# Replacements in a nanobody against cysteine dioxygenase

The target is cysteine dioxygenase: MDQTEVLKPNTLEELIQILHEIFASDKVNIEEVQNIVESYESNPREWMKFAKFDQYRYTRNLVDEGNGKFNLMILCWGEGHGSSIHDHANSHCFLKILQGSLKETLYEWPKKKSNTEMVKKAEGVLKLNQCAYINDSIGLHRVENPSHTETAVSLHLYSPPFGECNTFDQRTGHTNSVKMTFWSKYGERTPFAIAQSQENN

The starting nanobody, numbered sequentially along its chain: QVQLQESGGGLVQAGGSLRLSCAASGSTFSILSLGWYRQAPGKLRELVAAIIGFKRLVYADSVKGRFTISRDNAKNTVYLQMNSLKAEDTAVYYCNAIDLWRLTGDDYWGQGTQVTVSS

All structures and binding outcomes here come from computation rather than laboratory measurement.

## Round 1: F54N

Is F54N an upgrade over the starting design, the baseline?

Prediction: No, it is a large downgrade. In the binder's CDR2 loop, F54 rests against I30 and E31 on a target helix. With the smaller, polar asparagine, the binder cannot be placed reliably, suggesting that this nonpolar contact helps anchor it.

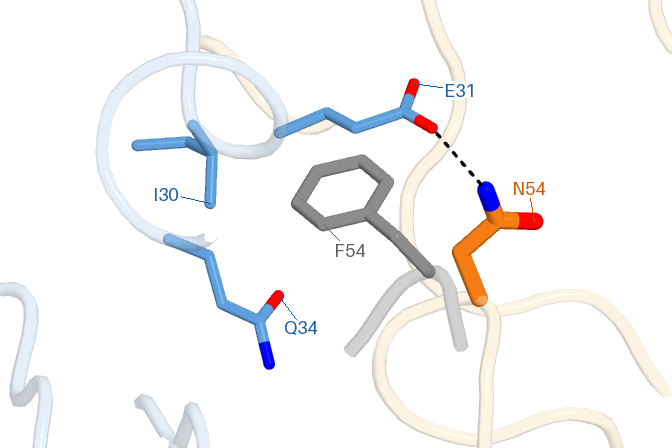
F54N beside target I30, E31 and Q34, with the old side chain gray, the new one orange and target residues blue. These views use one predicted model apiece and draw its polar contacts as dashes; a bond that most other predictions lack is treated as absent in the text.

## Round 2: L32Y

How does L32Y alter the interaction with the target?

Prediction: It leaves the interaction essentially unaltered. In CDR1, L32 touches target Y133 and I138, whereas tyrosine finds no lasting partner. Binder L100 now meets target I138 and binder L103 meets target H92, which may compensate. The baseline keeps leucine.

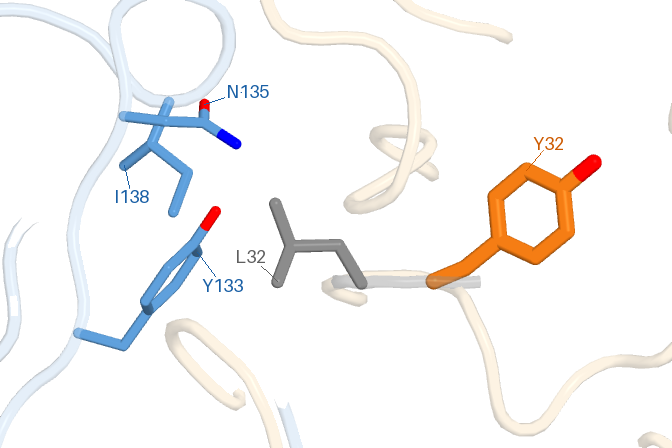
L32Y with target Y133, N135 and I138.

## Round 3: D107N

Does D107N enhance binding?

Prediction: No, binding is about the same. Neither aspartate nor its neutral counterpart engages the target steadily from this CDR3 position, so the charge seems unimportant. Binder R102 loses its backbone hydrogen bond to target S137 at no evident cost. D107 stays.

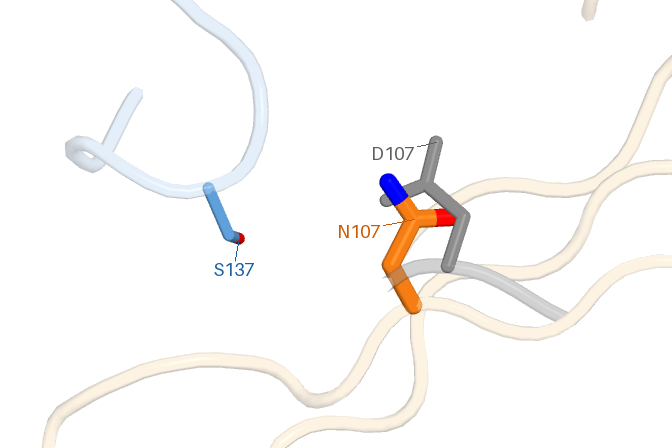
D107N with target S137.

## Round 4: R56Y

Would R56Y strengthen the binder's grip?

Prediction: No, it greatly weakens the grip. R56 in CDR2 forms a salt bridge with target E104. Tyrosine instead leans on target G124 and hydrogen-bonds to its backbone, while binder L32 and K55 lose packing. A neutral ring is probably a poor substitute for the charge pair.

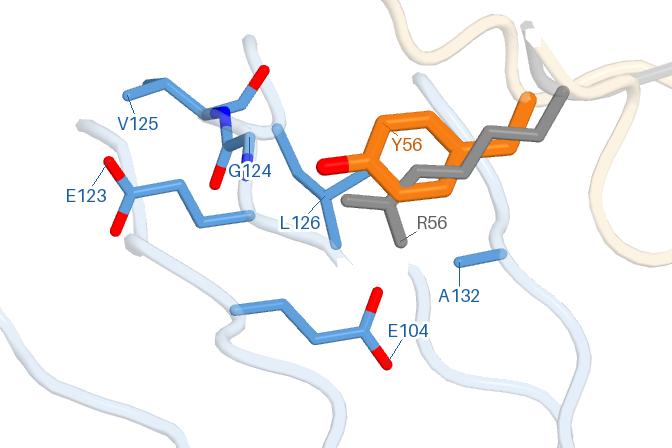
R56Y near target E104, G124 and L126.

## Round 5: G53T

What is the impact of G53T on binding strength?

Prediction: Binding strength decreases. The backbone of G53 in CDR2 hydrogen-bonds to target Q34. Threonine trades that bond for contact with target Y133. Binder L100 and L103 gain packing, but L32 and K55 lose some. A branched side chain may disturb a loop shape that glycine allows.

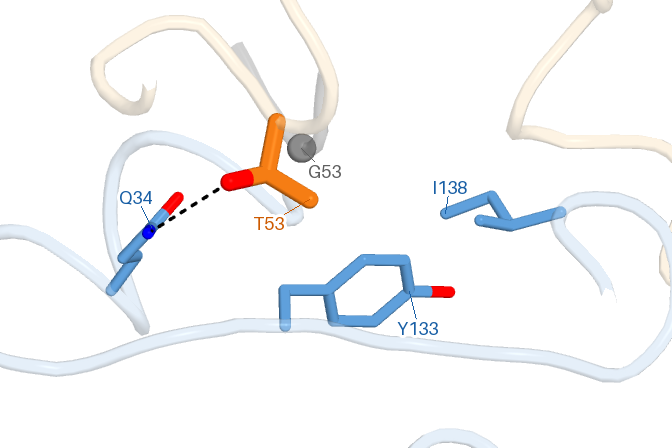
G53T with target Q34, Y133 and I138.

## Round 6: K55M

Is K55M an upgrade over the baseline?

Prediction: No, it is a steep downgrade. K55 in CDR2 lies along target Q34, hydrogen-bonds to N35 and forms a salt bridge with E38. Methionine keeps only the Q34 contact. New CDR3 packing does not rescue the design, so lysine's charged tip appears to be what this helix needs.

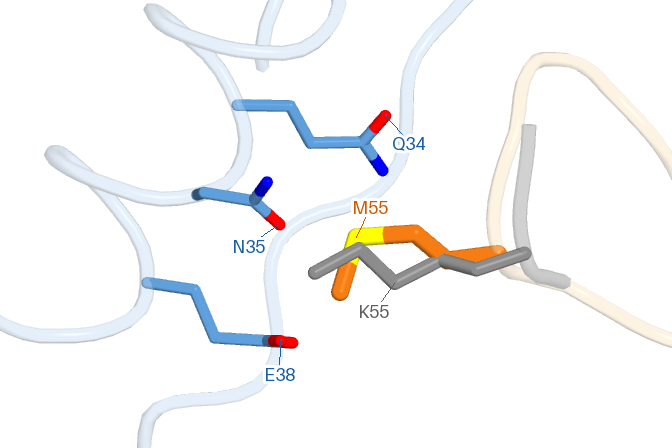
K55M beside target Q34, N35 and E38.

## Round 7: S33A

How does S33A change the interaction?

Prediction: The interaction is diminished. S33 in CDR1 only grazes target I138, and alanine, lacking the hydroxyl, makes no persistent contact. Binder I98 parts from target S137, while binder K55 and R56 gain contacts. These mixed shifts do not clearly explain the decline.

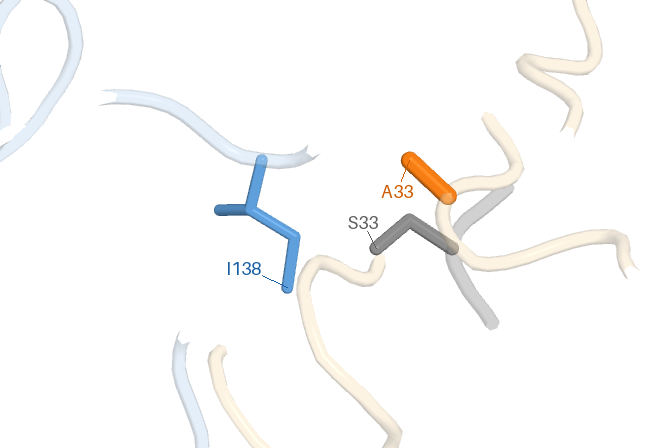
S33A with target I138.

## Round 8: L100G

Does L100G enhance binding?

Prediction: No, binding is essentially unaltered. L100 in CDR3 sits against target I30 and Y133, while glycine merely brushes N135 and S137. Binder K55 adds packing against target E38. The leucine side chain seems dispensable, although the baseline retains it.

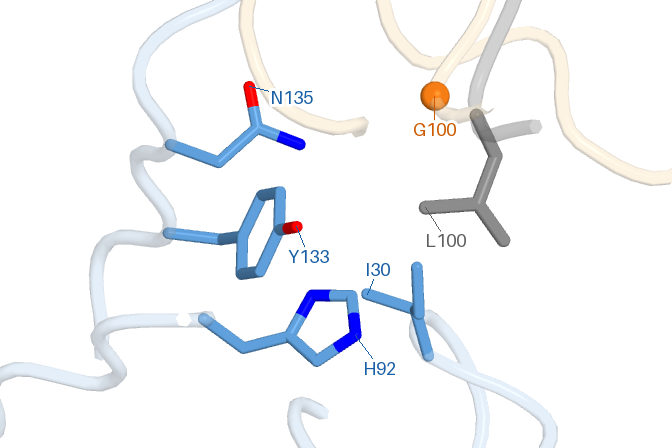
L100G among target I30, H92, Y133 and N135.

## Round 9: F54H

Would F54H strengthen the hold on the target?

Prediction: No, it weakens the hold sharply. Histidine keeps a ring where phenylalanine meets target I30 and E31, yet no dependable bound arrangement emerges. As with asparagine, added polarity and reduced size are plausible causes.

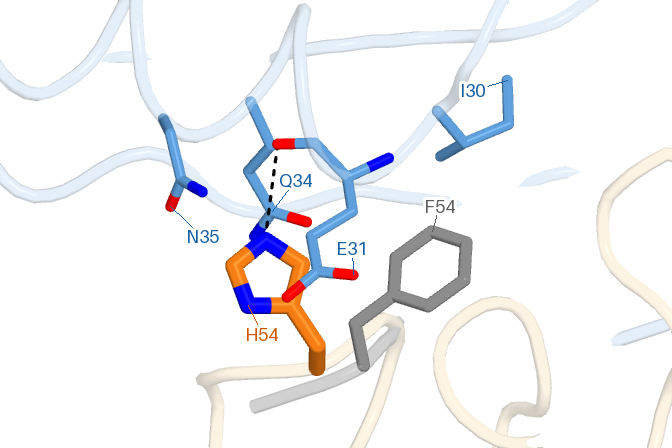
F54H beside target I30, E31, Q34 and N35.

## Round 10: G53K

What does G53K do to binding strength?

Prediction: Binding strength falls steeply. With lysine replacing the glycine that bonds to target Q34, the binder's placement becomes uncertain. Together with threonine, this suggests that the position needs glycine's small size or backbone freedom.

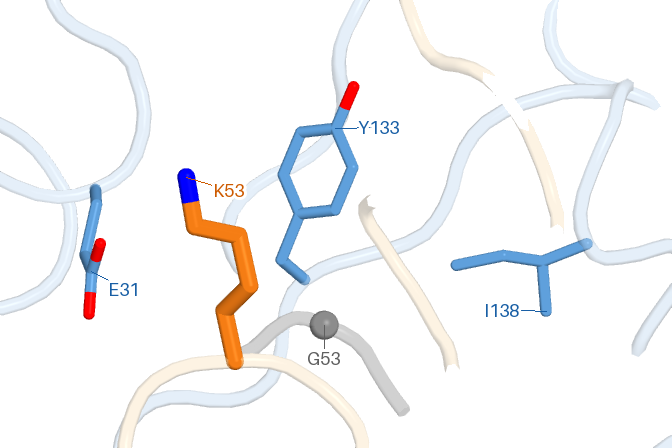
G53K laid onto the baseline's pose, with target E31, Y133 and I138.

## Round 11: F54S

Is F54S an upgrade for binding?

Prediction: No, it is a major downgrade. Serine offers little surface to cover target I30 and E31, and no convincing complex results. Asparagine, histidine and serine together point to a need for hydrophobic bulk here.

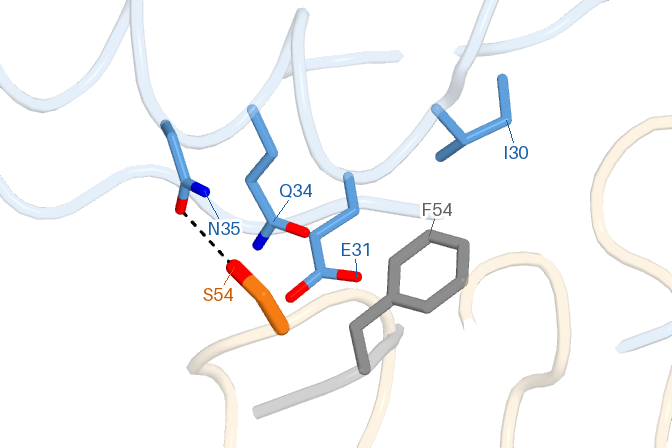
F54S with target I30, E31, Q34 and N35.

## Round 12: R102L

How does R102L alter the interaction?

Prediction: The interaction is greatly diminished. R102 in CDR3 makes a backbone hydrogen bond to target S137, and the leucine variant has no well-defined position on the target. That bond hardly explains the drop, since D107N loses it harmlessly. Arginine may instead support the loop's shape or charge balance.

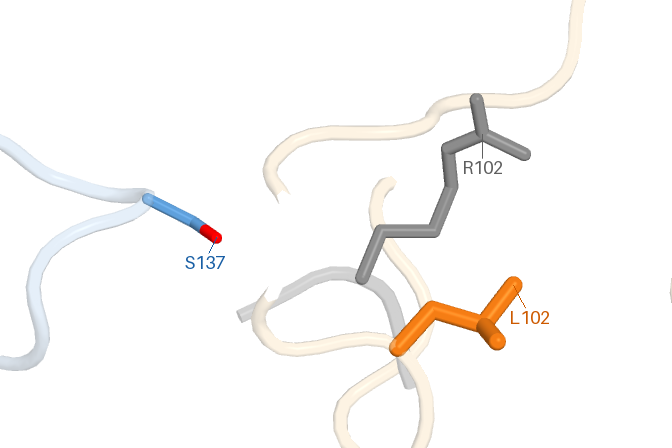
R102L with target S137.

## Round 13: I31L

Does I31L enhance binding?

Prediction: Yes, it enhances binding. I31 in CDR1 has no regular target partner, but leucine reaches target I30, probably because it branches farther from the backbone. Binder L100 also gains contact with target I138, and binder L103 with target N90 and S91, while binder L32 leaves target Y133 and I138. This replacement joins the baseline, until now unchanged.

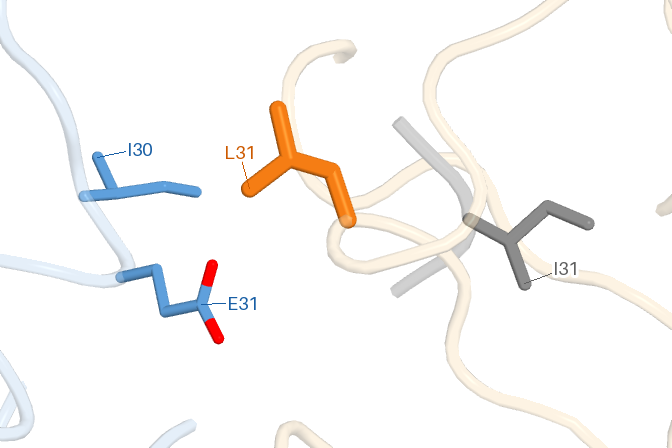
I31L beside target I30 and E31.

## Round 14: L100R

Would L100R strengthen the binder's grip?

Prediction: No, it weakens the grip severely. In this baseline, L100 nestles against target Y133 and I138 and makes a backbone hydrogen bond to N135. Arginine leaves the binding arrangement unresolved. Since glycine is tolerated in the starting design, the likely problem is a long, charged side chain on a hydrophobic patch.

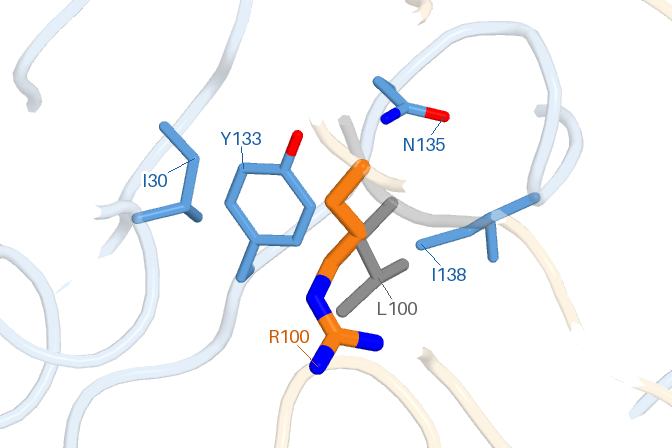
L100R among target I30, Y133, N135 and I138.

## Round 15: T104R

What is the impact of T104R on binding strength?

Prediction: Binding strength increases. Arginine preserves this CDR3 position's backbone hydrogen bond to target S137 and adds packing against W109 and D136. Binder G105 gains its own backbone bond to S137. A long, positive side chain plausibly suits these aromatic and acidic neighbors, though no salt bridge is seen. The replacement is carried forward.

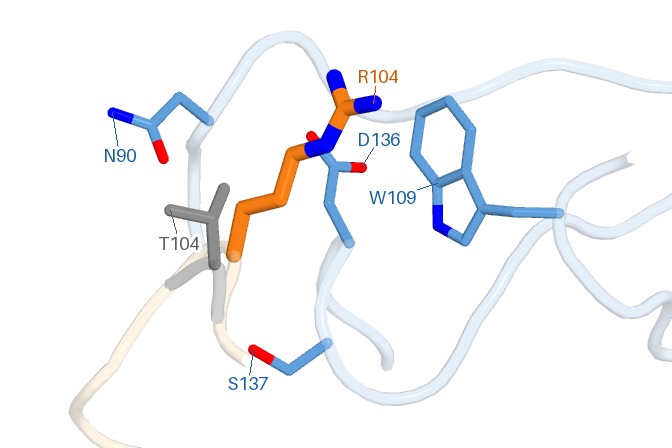
T104R with target N90, W109, D136 and S137.

## Which design comes out best?

I31L/T104R has a confidently modelled interface and is predicted to bind far better than the start: QVQLQESGGGLVQAGGSLRLSCAASGSTFSLLSLGWYRQAPGKLRELVAAIIGFKRLVYADSVKGRFTISRDNAKNTVYLQMNSLKAEDTAVYYCNAIDLWRLRGDDYWGQGTQVTVSS

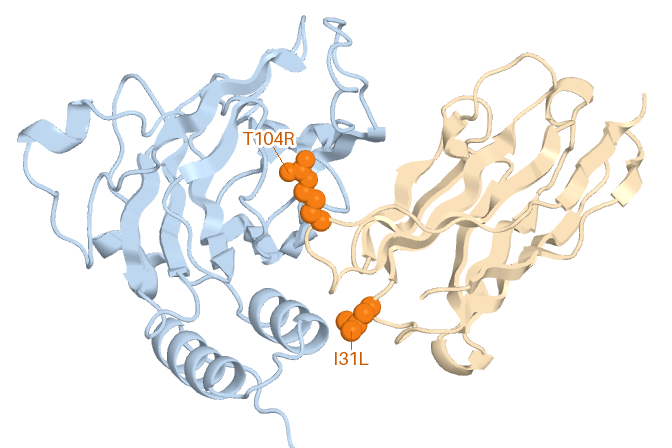
The final complex, with the target pale blue, the binder pale orange and the I31L/T104R side chains as orange spheres.

## What does this target want from a binder?

Against the target helix spanning I30 to E38, the predictions favor leucine at binder position 31, a large hydrophobic ring at 54, glycine at 53 and a positive K55 facing target E38. Binder R56 supplies another charge pair, with E104 on a target strand.

Around target N135 to I138, they favor a CDR3 that offers backbone hydrogen bonds, with L103 providing packing and R104 reaching target W109 and D136. They also favor keeping binder S33 and R102, for reasons the contacts leave unclear.

Binder positions 32, 100 and 107 tolerate tyrosine, glycine and asparagine respectively, without predicted gain. The changes to avoid are smaller polar residues at 54, added bulk at 53, loss of positive charge at 55 or 56, and arginine at 100.